Mutations in a minibinder against a metallopeptidase family protein

A glutamine on a helix of the target, a metallopeptidase family protein, stood out at the binding site: it hydrogen-bonded to the backbone of a 64-residue minibinder, beside a target strand that paired with the binder's sheet. All structures and binding changes described here were computed by a model, not measured.

Target: MFSPSQITLDDFQELVEEALLTLPDEISSVMDNVAVTVAEHPSAAQRRAVRLKPGQALYGLYQGVPLTRRATNYGMVPPDRITIFMYPMVYNHHTPEAIRRQVRRTVLHEIGHHFGMDEDHLRRLGY

Starting binder: QRRVIRLPFEDDDGNRIRVIARYRERNGRIIATFALESDDDDADLSDEDFERLARLAQAALAAQ

In silico complex, binder last:
Amino acid sequence: MFSPSQITLDDFQELVEEALLTLPDEISSVMDNVAVTVAEHPSAAQRRAVRLKPGQALYGLYQGVPLTRRATNYGMVPPDRITIFMYPMVYNHHTPEAIRRQVRRTVLHEIGHHFGMDEDHLRRLGY
Amino acid sequence: QRRVIRLPFEDDDGNRIRVIARYRERNGRIIATFALESDDDDADLSDEDFERLARLAQAALAAQ
């Protein structure tokens, strides 16, 4: 059981790695060209991009051009990334297992929405 | 196998960001993650800055 004061960014990064290793093969294959980043808090620009309301937690955010566009016209396109935000997540999830589970859900949700998977499709992948 | 690279990084606006790149291999799959730690809560990497960061991390990994 972790409290927010007991987890380091290094500890959290390791939990994220562990969660990524559990992703379904369908999702893992599209992740080949998506970088995963970890940050302590969303920036003001990131909060504005999703129109985050006061009191709402933002666990993750996809930034970049979709893989489908990248496959057709990708020469100068910067790499896509998903950012996972530590403090929103550890304030709301208090065990390593809960954090790994939420990271997995967050990645599935961000990837699914970006590539046009609906909630039923995501649920069949274990969302 | 796990590899960890710690990089100081400065974005195009001059903001300093501490980067921890972690590479982990399991069952033939390579997982790379980048932890971004900044003293400025508003620091955010542009796509161009992130591309430059990724290249620096790859170069540092190759030098080990």

That glutamine, Gln13, shared its helix with target Asp10, Glu14, Glu17 and Leu21, and the paired strand carried Val36 to Val38. Each candidate was made from, and compared with, the best binder so far, termed the incumbent. All mutations were in the binder.

1. In R24Q/L36T/D44E, the original Arg24 had formed a salt bridge with target Glu17 and lain against Leu21. Leu36 had paired with the target Val38 backbone, and Asp44 had hydrogen-bonded to target Ser43 and Gln46. The predicted outcome was a large loss of binding. Thr36 kept the pairing and Glu44 the Ser43 bond, but Gln24 only grazed Glu17. Losing arginine's charge and reach may have contributed.

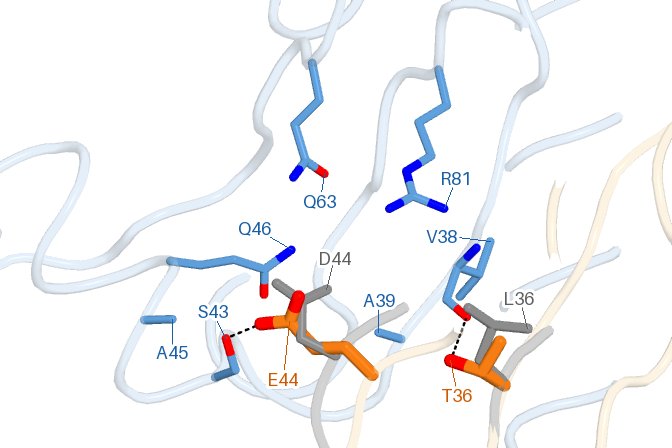
D44E and L36T near target Val38, Ser43 and Gln46, with old side chains gray, new ones orange and target residues blue. Only one of the repeated predictions is pictured each time, with dashes for its possible hydrogen bonds; the description keeps to bonds found in a majority of the models.

2. I20T/E51A/R55A replaced Ile20, hydrogen-bonded to target Gln13 through backbone; Glu51, resting on target Pro79; and Arg55, which had no lasting contact. Predicted binding improved, and this candidate became the incumbent. Thr20 retained the bond, Ala51 settled against target Pro78, and Ala55 made no stable contact. These small shifts did not explain the gain.

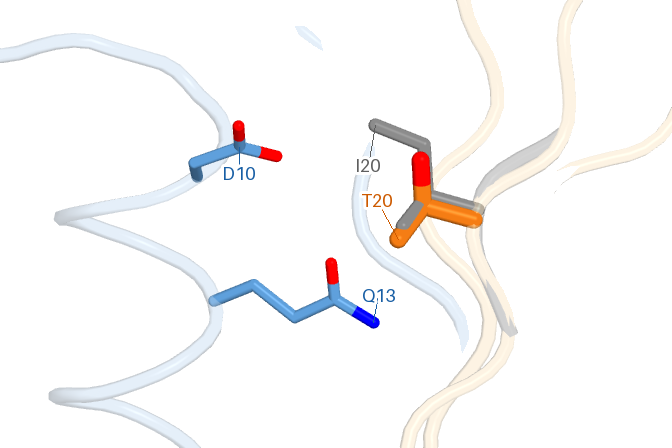
I20T beside target Asp10 and Gln13.

3. R22N/A32V removed Arg22, which had lain on target Gln13 and paired with Glu17, and Ala32, which had brushed target Val36. Per the model, the mutations probably left recognition intact, and the incumbent stayed. Asn22 hydrogen-bonded to Glu17, suggesting that a neutral donor could substitute for the charge. Val32 remained peripheral.

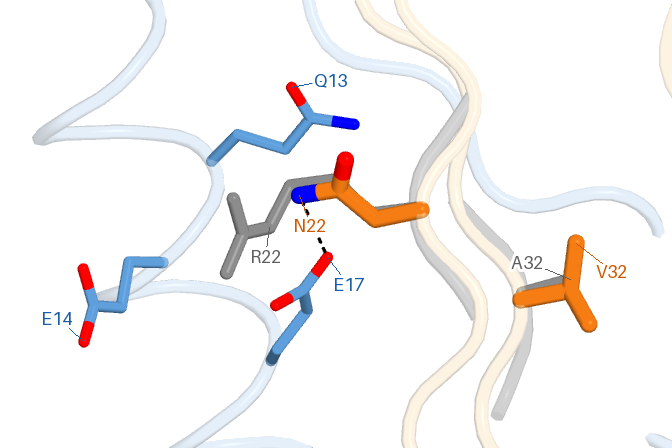
R22N and A32V, with target Gln13, Glu14 and Glu17.

4. R22Y/D47H altered Arg22 again, along with Asp47, which had touched target Pro78 and formed a salt bridge with Arg81. In silico, affinity fell sharply. Tyr22 bonded to target Asp10 instead of Glu17, binder Thr20 lost its Gln13 bond, and His47 kept only the Pro78 contact. The bulky tyrosine may have disturbed the fit around Gln13.

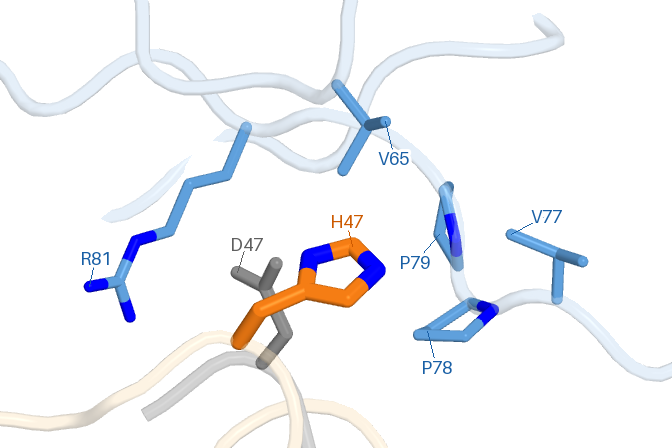
D47H near target Pro78, Pro79 and Arg81.

5. R2N/R22L removed the salt bridges from Arg2 to target Glu14 and from Arg22 to target Glu17. By the model's reckoning, this variant was a weaker binder than the incumbent. Asn2 found no steady partner, while Leu22 lay across target Gln13, Glu14 and Glu17. Leucine offers such polar groups no hydrogen bonds, a plausible cost.

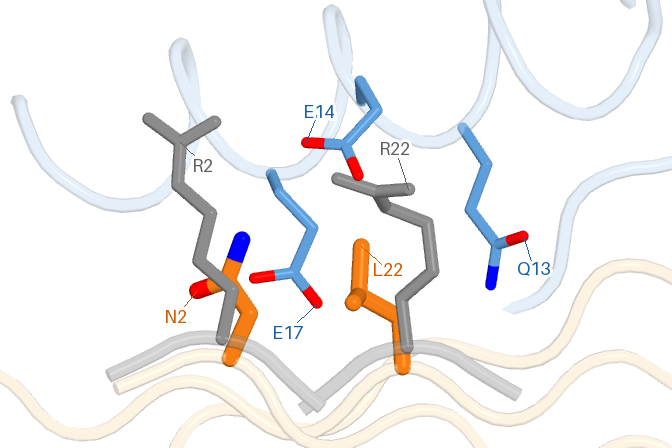
R22L and R2N, with target Gln13, Glu14 and Glu17.

6. N15D/F34Y/D47A changed Asn15, which had no stable contact; Phe34, backbone-paired with target Val36 and Val38; and Asp47, the partner of target Arg81. The computed outcome was no real change in binding, and the incumbent was retained. Asp15 stayed clear, Tyr34 preserved the pairing, and Ala47 still touched target Pro78. The Arg81 salt bridge thus seemed dispensable, so its loss alone probably did not explain candidate 4.

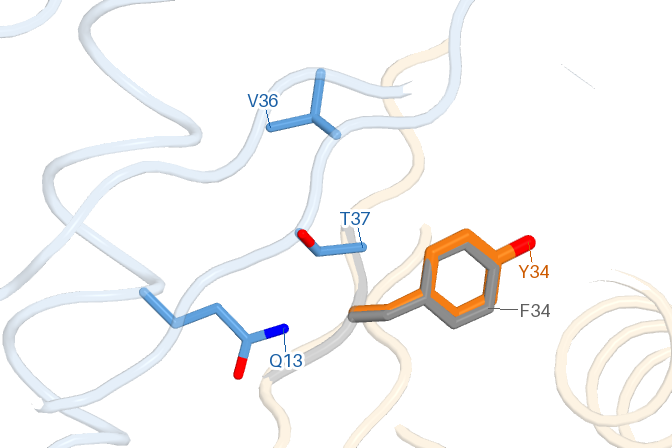
F34Y near target Gln13, Val36 and Thr37.

7. In R6M/E37K/L45Y, Arg6 had paired with target Asp10, Glu37 had rested on target Leu9 near the like-charged Glu40, and Leu45 had made a backbone hydrogen bond with target Arg81. Modelled binding deteriorated greatly. Lys37 gained a salt bridge to Glu40, but all the former contacts were lost or faint. The new charge pair apparently could not offset them.

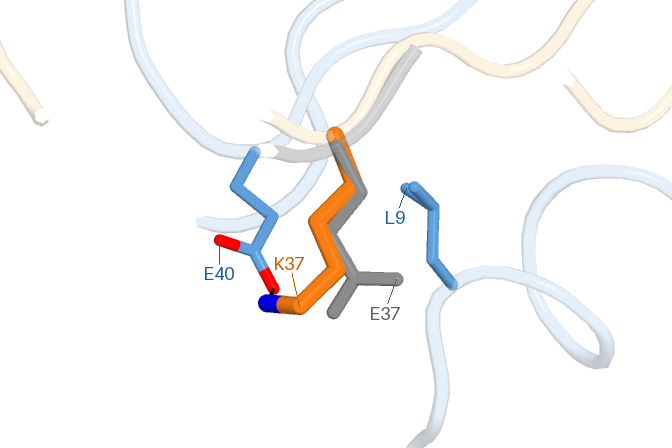
E37K with target Leu9 and Glu40.

8. A21G/R29E replaced Ala21, barely in reach of target Gln13, and Arg29, which had bonded to the target Ser28 backbone and paired with Asp32. Per the model, recognition was probably severely impaired. Glu29 placed a negative charge near Asp32, and Gly21 remained marginal. Repulsion was a likely cause, although glycine may also have loosened the strand.

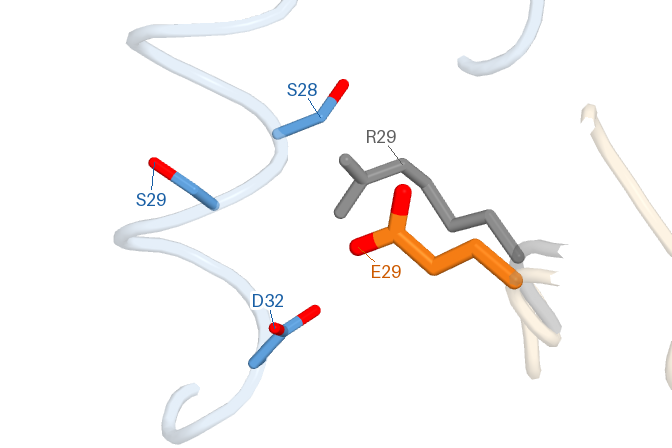
R29E beside target Ser28, Ser29 and Asp32.

9. L36P/E37S/D44E affected Leu36, paired with target Val38; Glu37, on target Leu9; and Asp44, then at target Ser43 and Gln46. In silico, affinity dropped steeply. Pro36 lost the backbone pairing, Ser37 had no steady contact, and Glu44 held only Ser43. Proline lacks the amide hydrogen used in strand pairing, making it the leading suspect.

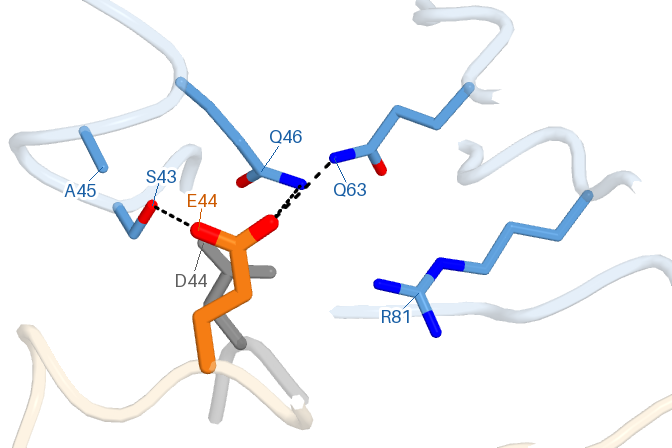
D44E near target Ser43, Ala45 and Gln46.

10. D41P/F50L exchanged Asp41, close to the like-charged target Glu40, and Phe50, which had covered target Ala35, Thr37, Pro79 and Arg81. The model ranked this variant a weaker binder than the incumbent. Pro41 skimmed target Ser43, Leu50 reached only Pro79 and Arg81, and binder Asp44 left Ser43 and Gln46. The smaller leucine may have underfilled its patch.

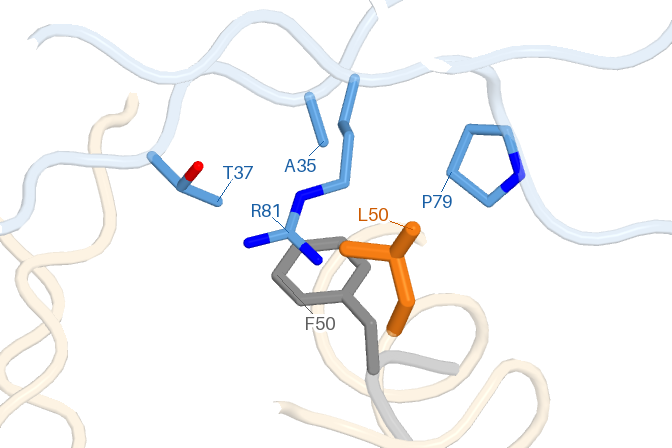
F50L with target Ala35, Thr37, Pro79 and Arg81.

11. R24A/I31S/A35Y changed three residues facing the target helix: Arg24 on Glu17 and Leu21, Ile31 on Leu20 and Leu21, and Ala35 on Leu9 and Gln13. The predicted outcome was a large loss of binding. The model could not place the binder reliably, so new contacts were unknown. Stripping cover from the leucines, or crowding in a tyrosine, could have been responsible.

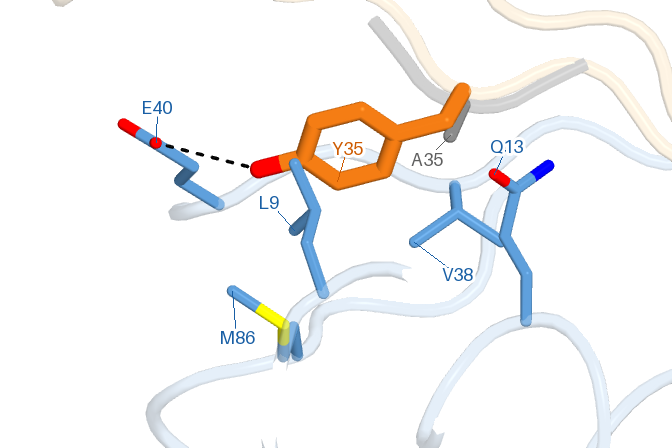
A35Y near target Leu9, Gln13 and Val38.

12. R22D/F34K/F50M replaced Arg22 at target Glu17, Phe34 along the target strand, and Phe50 on the patch around target Pro79. Predicted binding deteriorated markedly. Again no dependable arrangement emerged. An aspartate facing the acidic helix and the removal of both aromatic rings were plausible, untested causes.

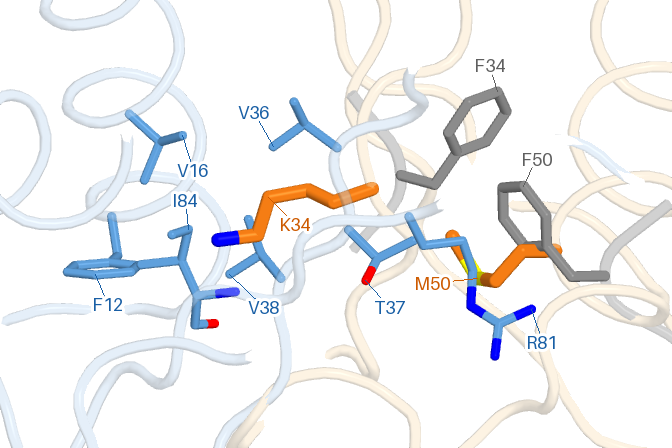
F50M and F34K, overlaid on the incumbent's pose, with target Val36, Thr37, Val38 and Arg81.

13. A32S/D41P changed Ala32, at the fringe of target Val36, and Asp41, near target Glu40. Per the model, the pair probably enhanced recognition, and it became the incumbent. Ser32 stayed peripheral, Pro41 lightly touched target Pro42 and Ser43, and binder Arg29 shifted from target Asp32 toward Leu21. Proline may have relieved repulsion and stiffened the loop, but it was never tested alone and had also featured in candidate 10.

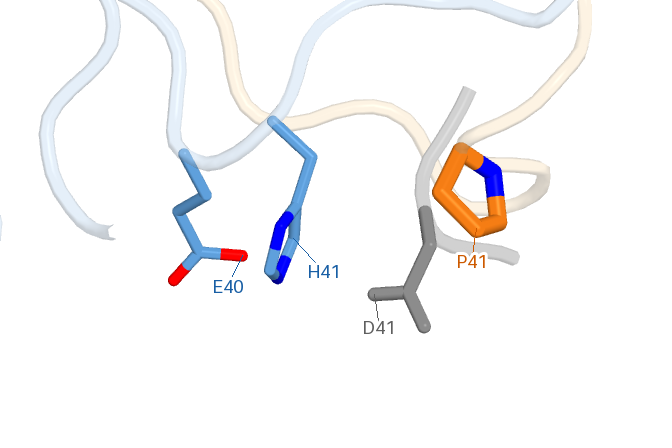
D41P beside target Glu40 and His41.

14. In D44E/S46T/F50L, Asp44 had by now rested on target Ala45, Ser46 had grazed target Arg81, and Phe50 had held its usual patch. In silico, affinity declined. Glu44 bonded to target Ser43, Thr46 changed little, and Leu50 lost target Thr37. Thinner packing was a possible cause.

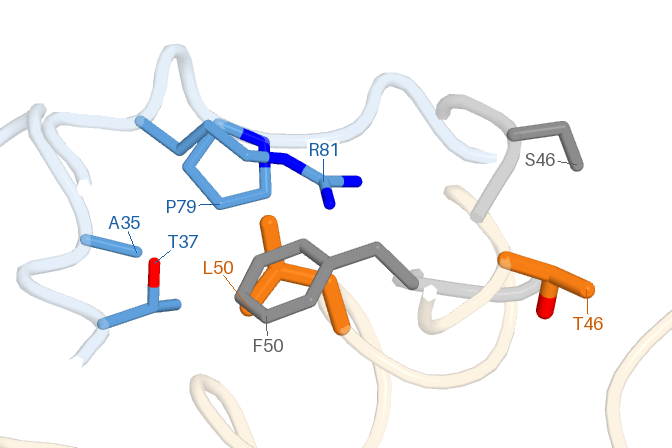
F50L and S46T, with target Ala35, Thr37, Pro79 and Arg81.

15. R24Q/D44E/F50L mutated the same Asp44 and Phe50, plus Arg24, which had engaged target Glu17 and Leu21. By the model's reckoning, the variant bound less well than the incumbent. Gln24 touched Glu17 but lost the salt bridge and Leu21, as in candidate 1. Glu44 barely reached target Ala45, and Leu50 again missed Thr37.

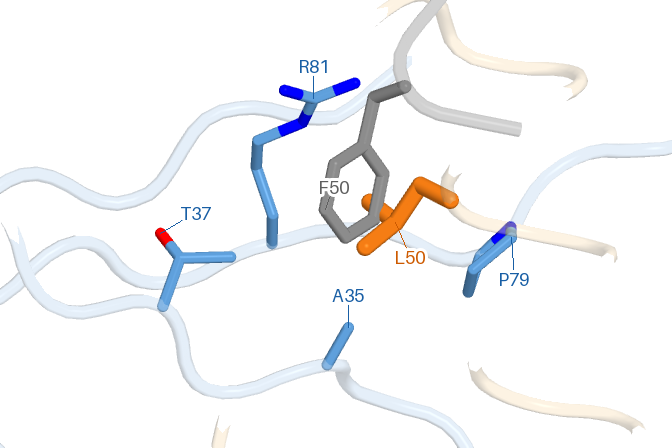
F50L against target Ala35, Thr37, Pro79 and Arg81.

16. E25M/D44E/F50L combined those Asp44 and Phe50 mutations with one at Glu25, which had no lasting target contact. The predicted outcome was no real change in binding, and the incumbent stood. Met25 stayed off the interface, Glu44 made only faint contacts, and Leu50 still lacked target Thr37. Leucine was therefore tolerable in this setting, for reasons the contacts did not reveal, and R24Q looked the likelier liability in candidate 15.

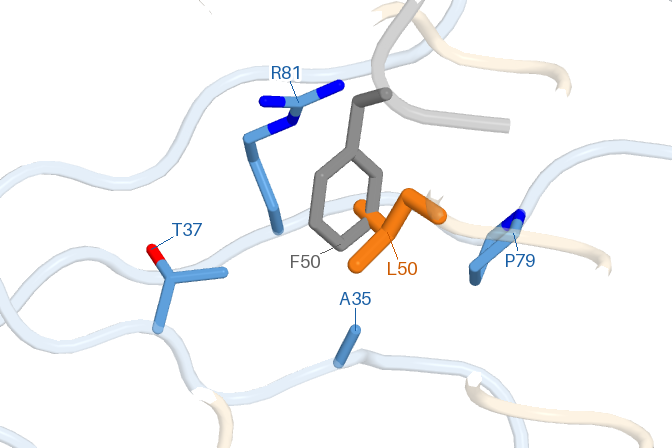
F50L near target Ala35, Thr37, Pro79 and Arg81.

The best design was candidate 13, carrying I20T/A32S/D41P/E51A/R55A. It had a confidently modelled interface and was predicted to bind far better than the starting binder.

Final binder: QRRVIRLPFEDDDGNRIRVTARYRERNGRIISTFALESDDPDADLSDEDFARLAALAQAALAAQ

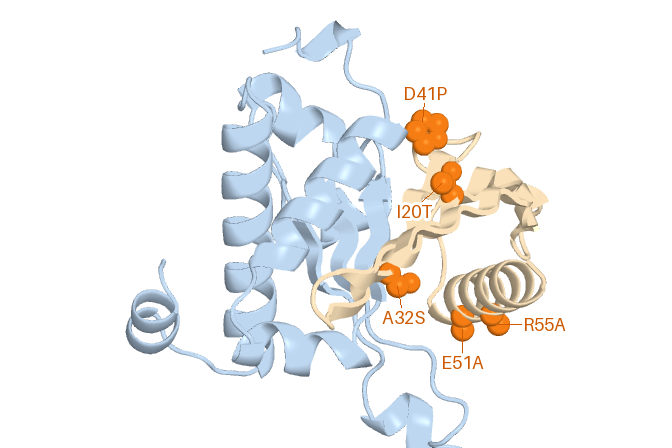
The final complex, with the target pale blue, the binder pale orange and the mutated side chains as orange spheres.

The predictions favored a binder whose residues 34 and 36 paired with target Val36 and Val38, with phenylalanine or tyrosine at 34 and no proline at 36. Binder Thr20 and Thr33 held target Gln13. The acidic helix and the loop beyond it were best met by arginines at binder positions 6, 24 and 29, and by arginine or asparagine at 22. Binder Ile31 covered target Leu20 and Leu21, with a small Ala35 against Leu9. Phenylalanine was the safer choice at binder position 50, over target Thr37 and Pro79, whereas position 47 did not appear to need a charge.

The predictions disfavored acids at binder positions 22 and 29, tyrosine or leucine at 22, and shorter residues at 24, while proline in place of the acid near target Glu40 accompanied a gain. Because every candidate combined mutations, these preferences remained inferences.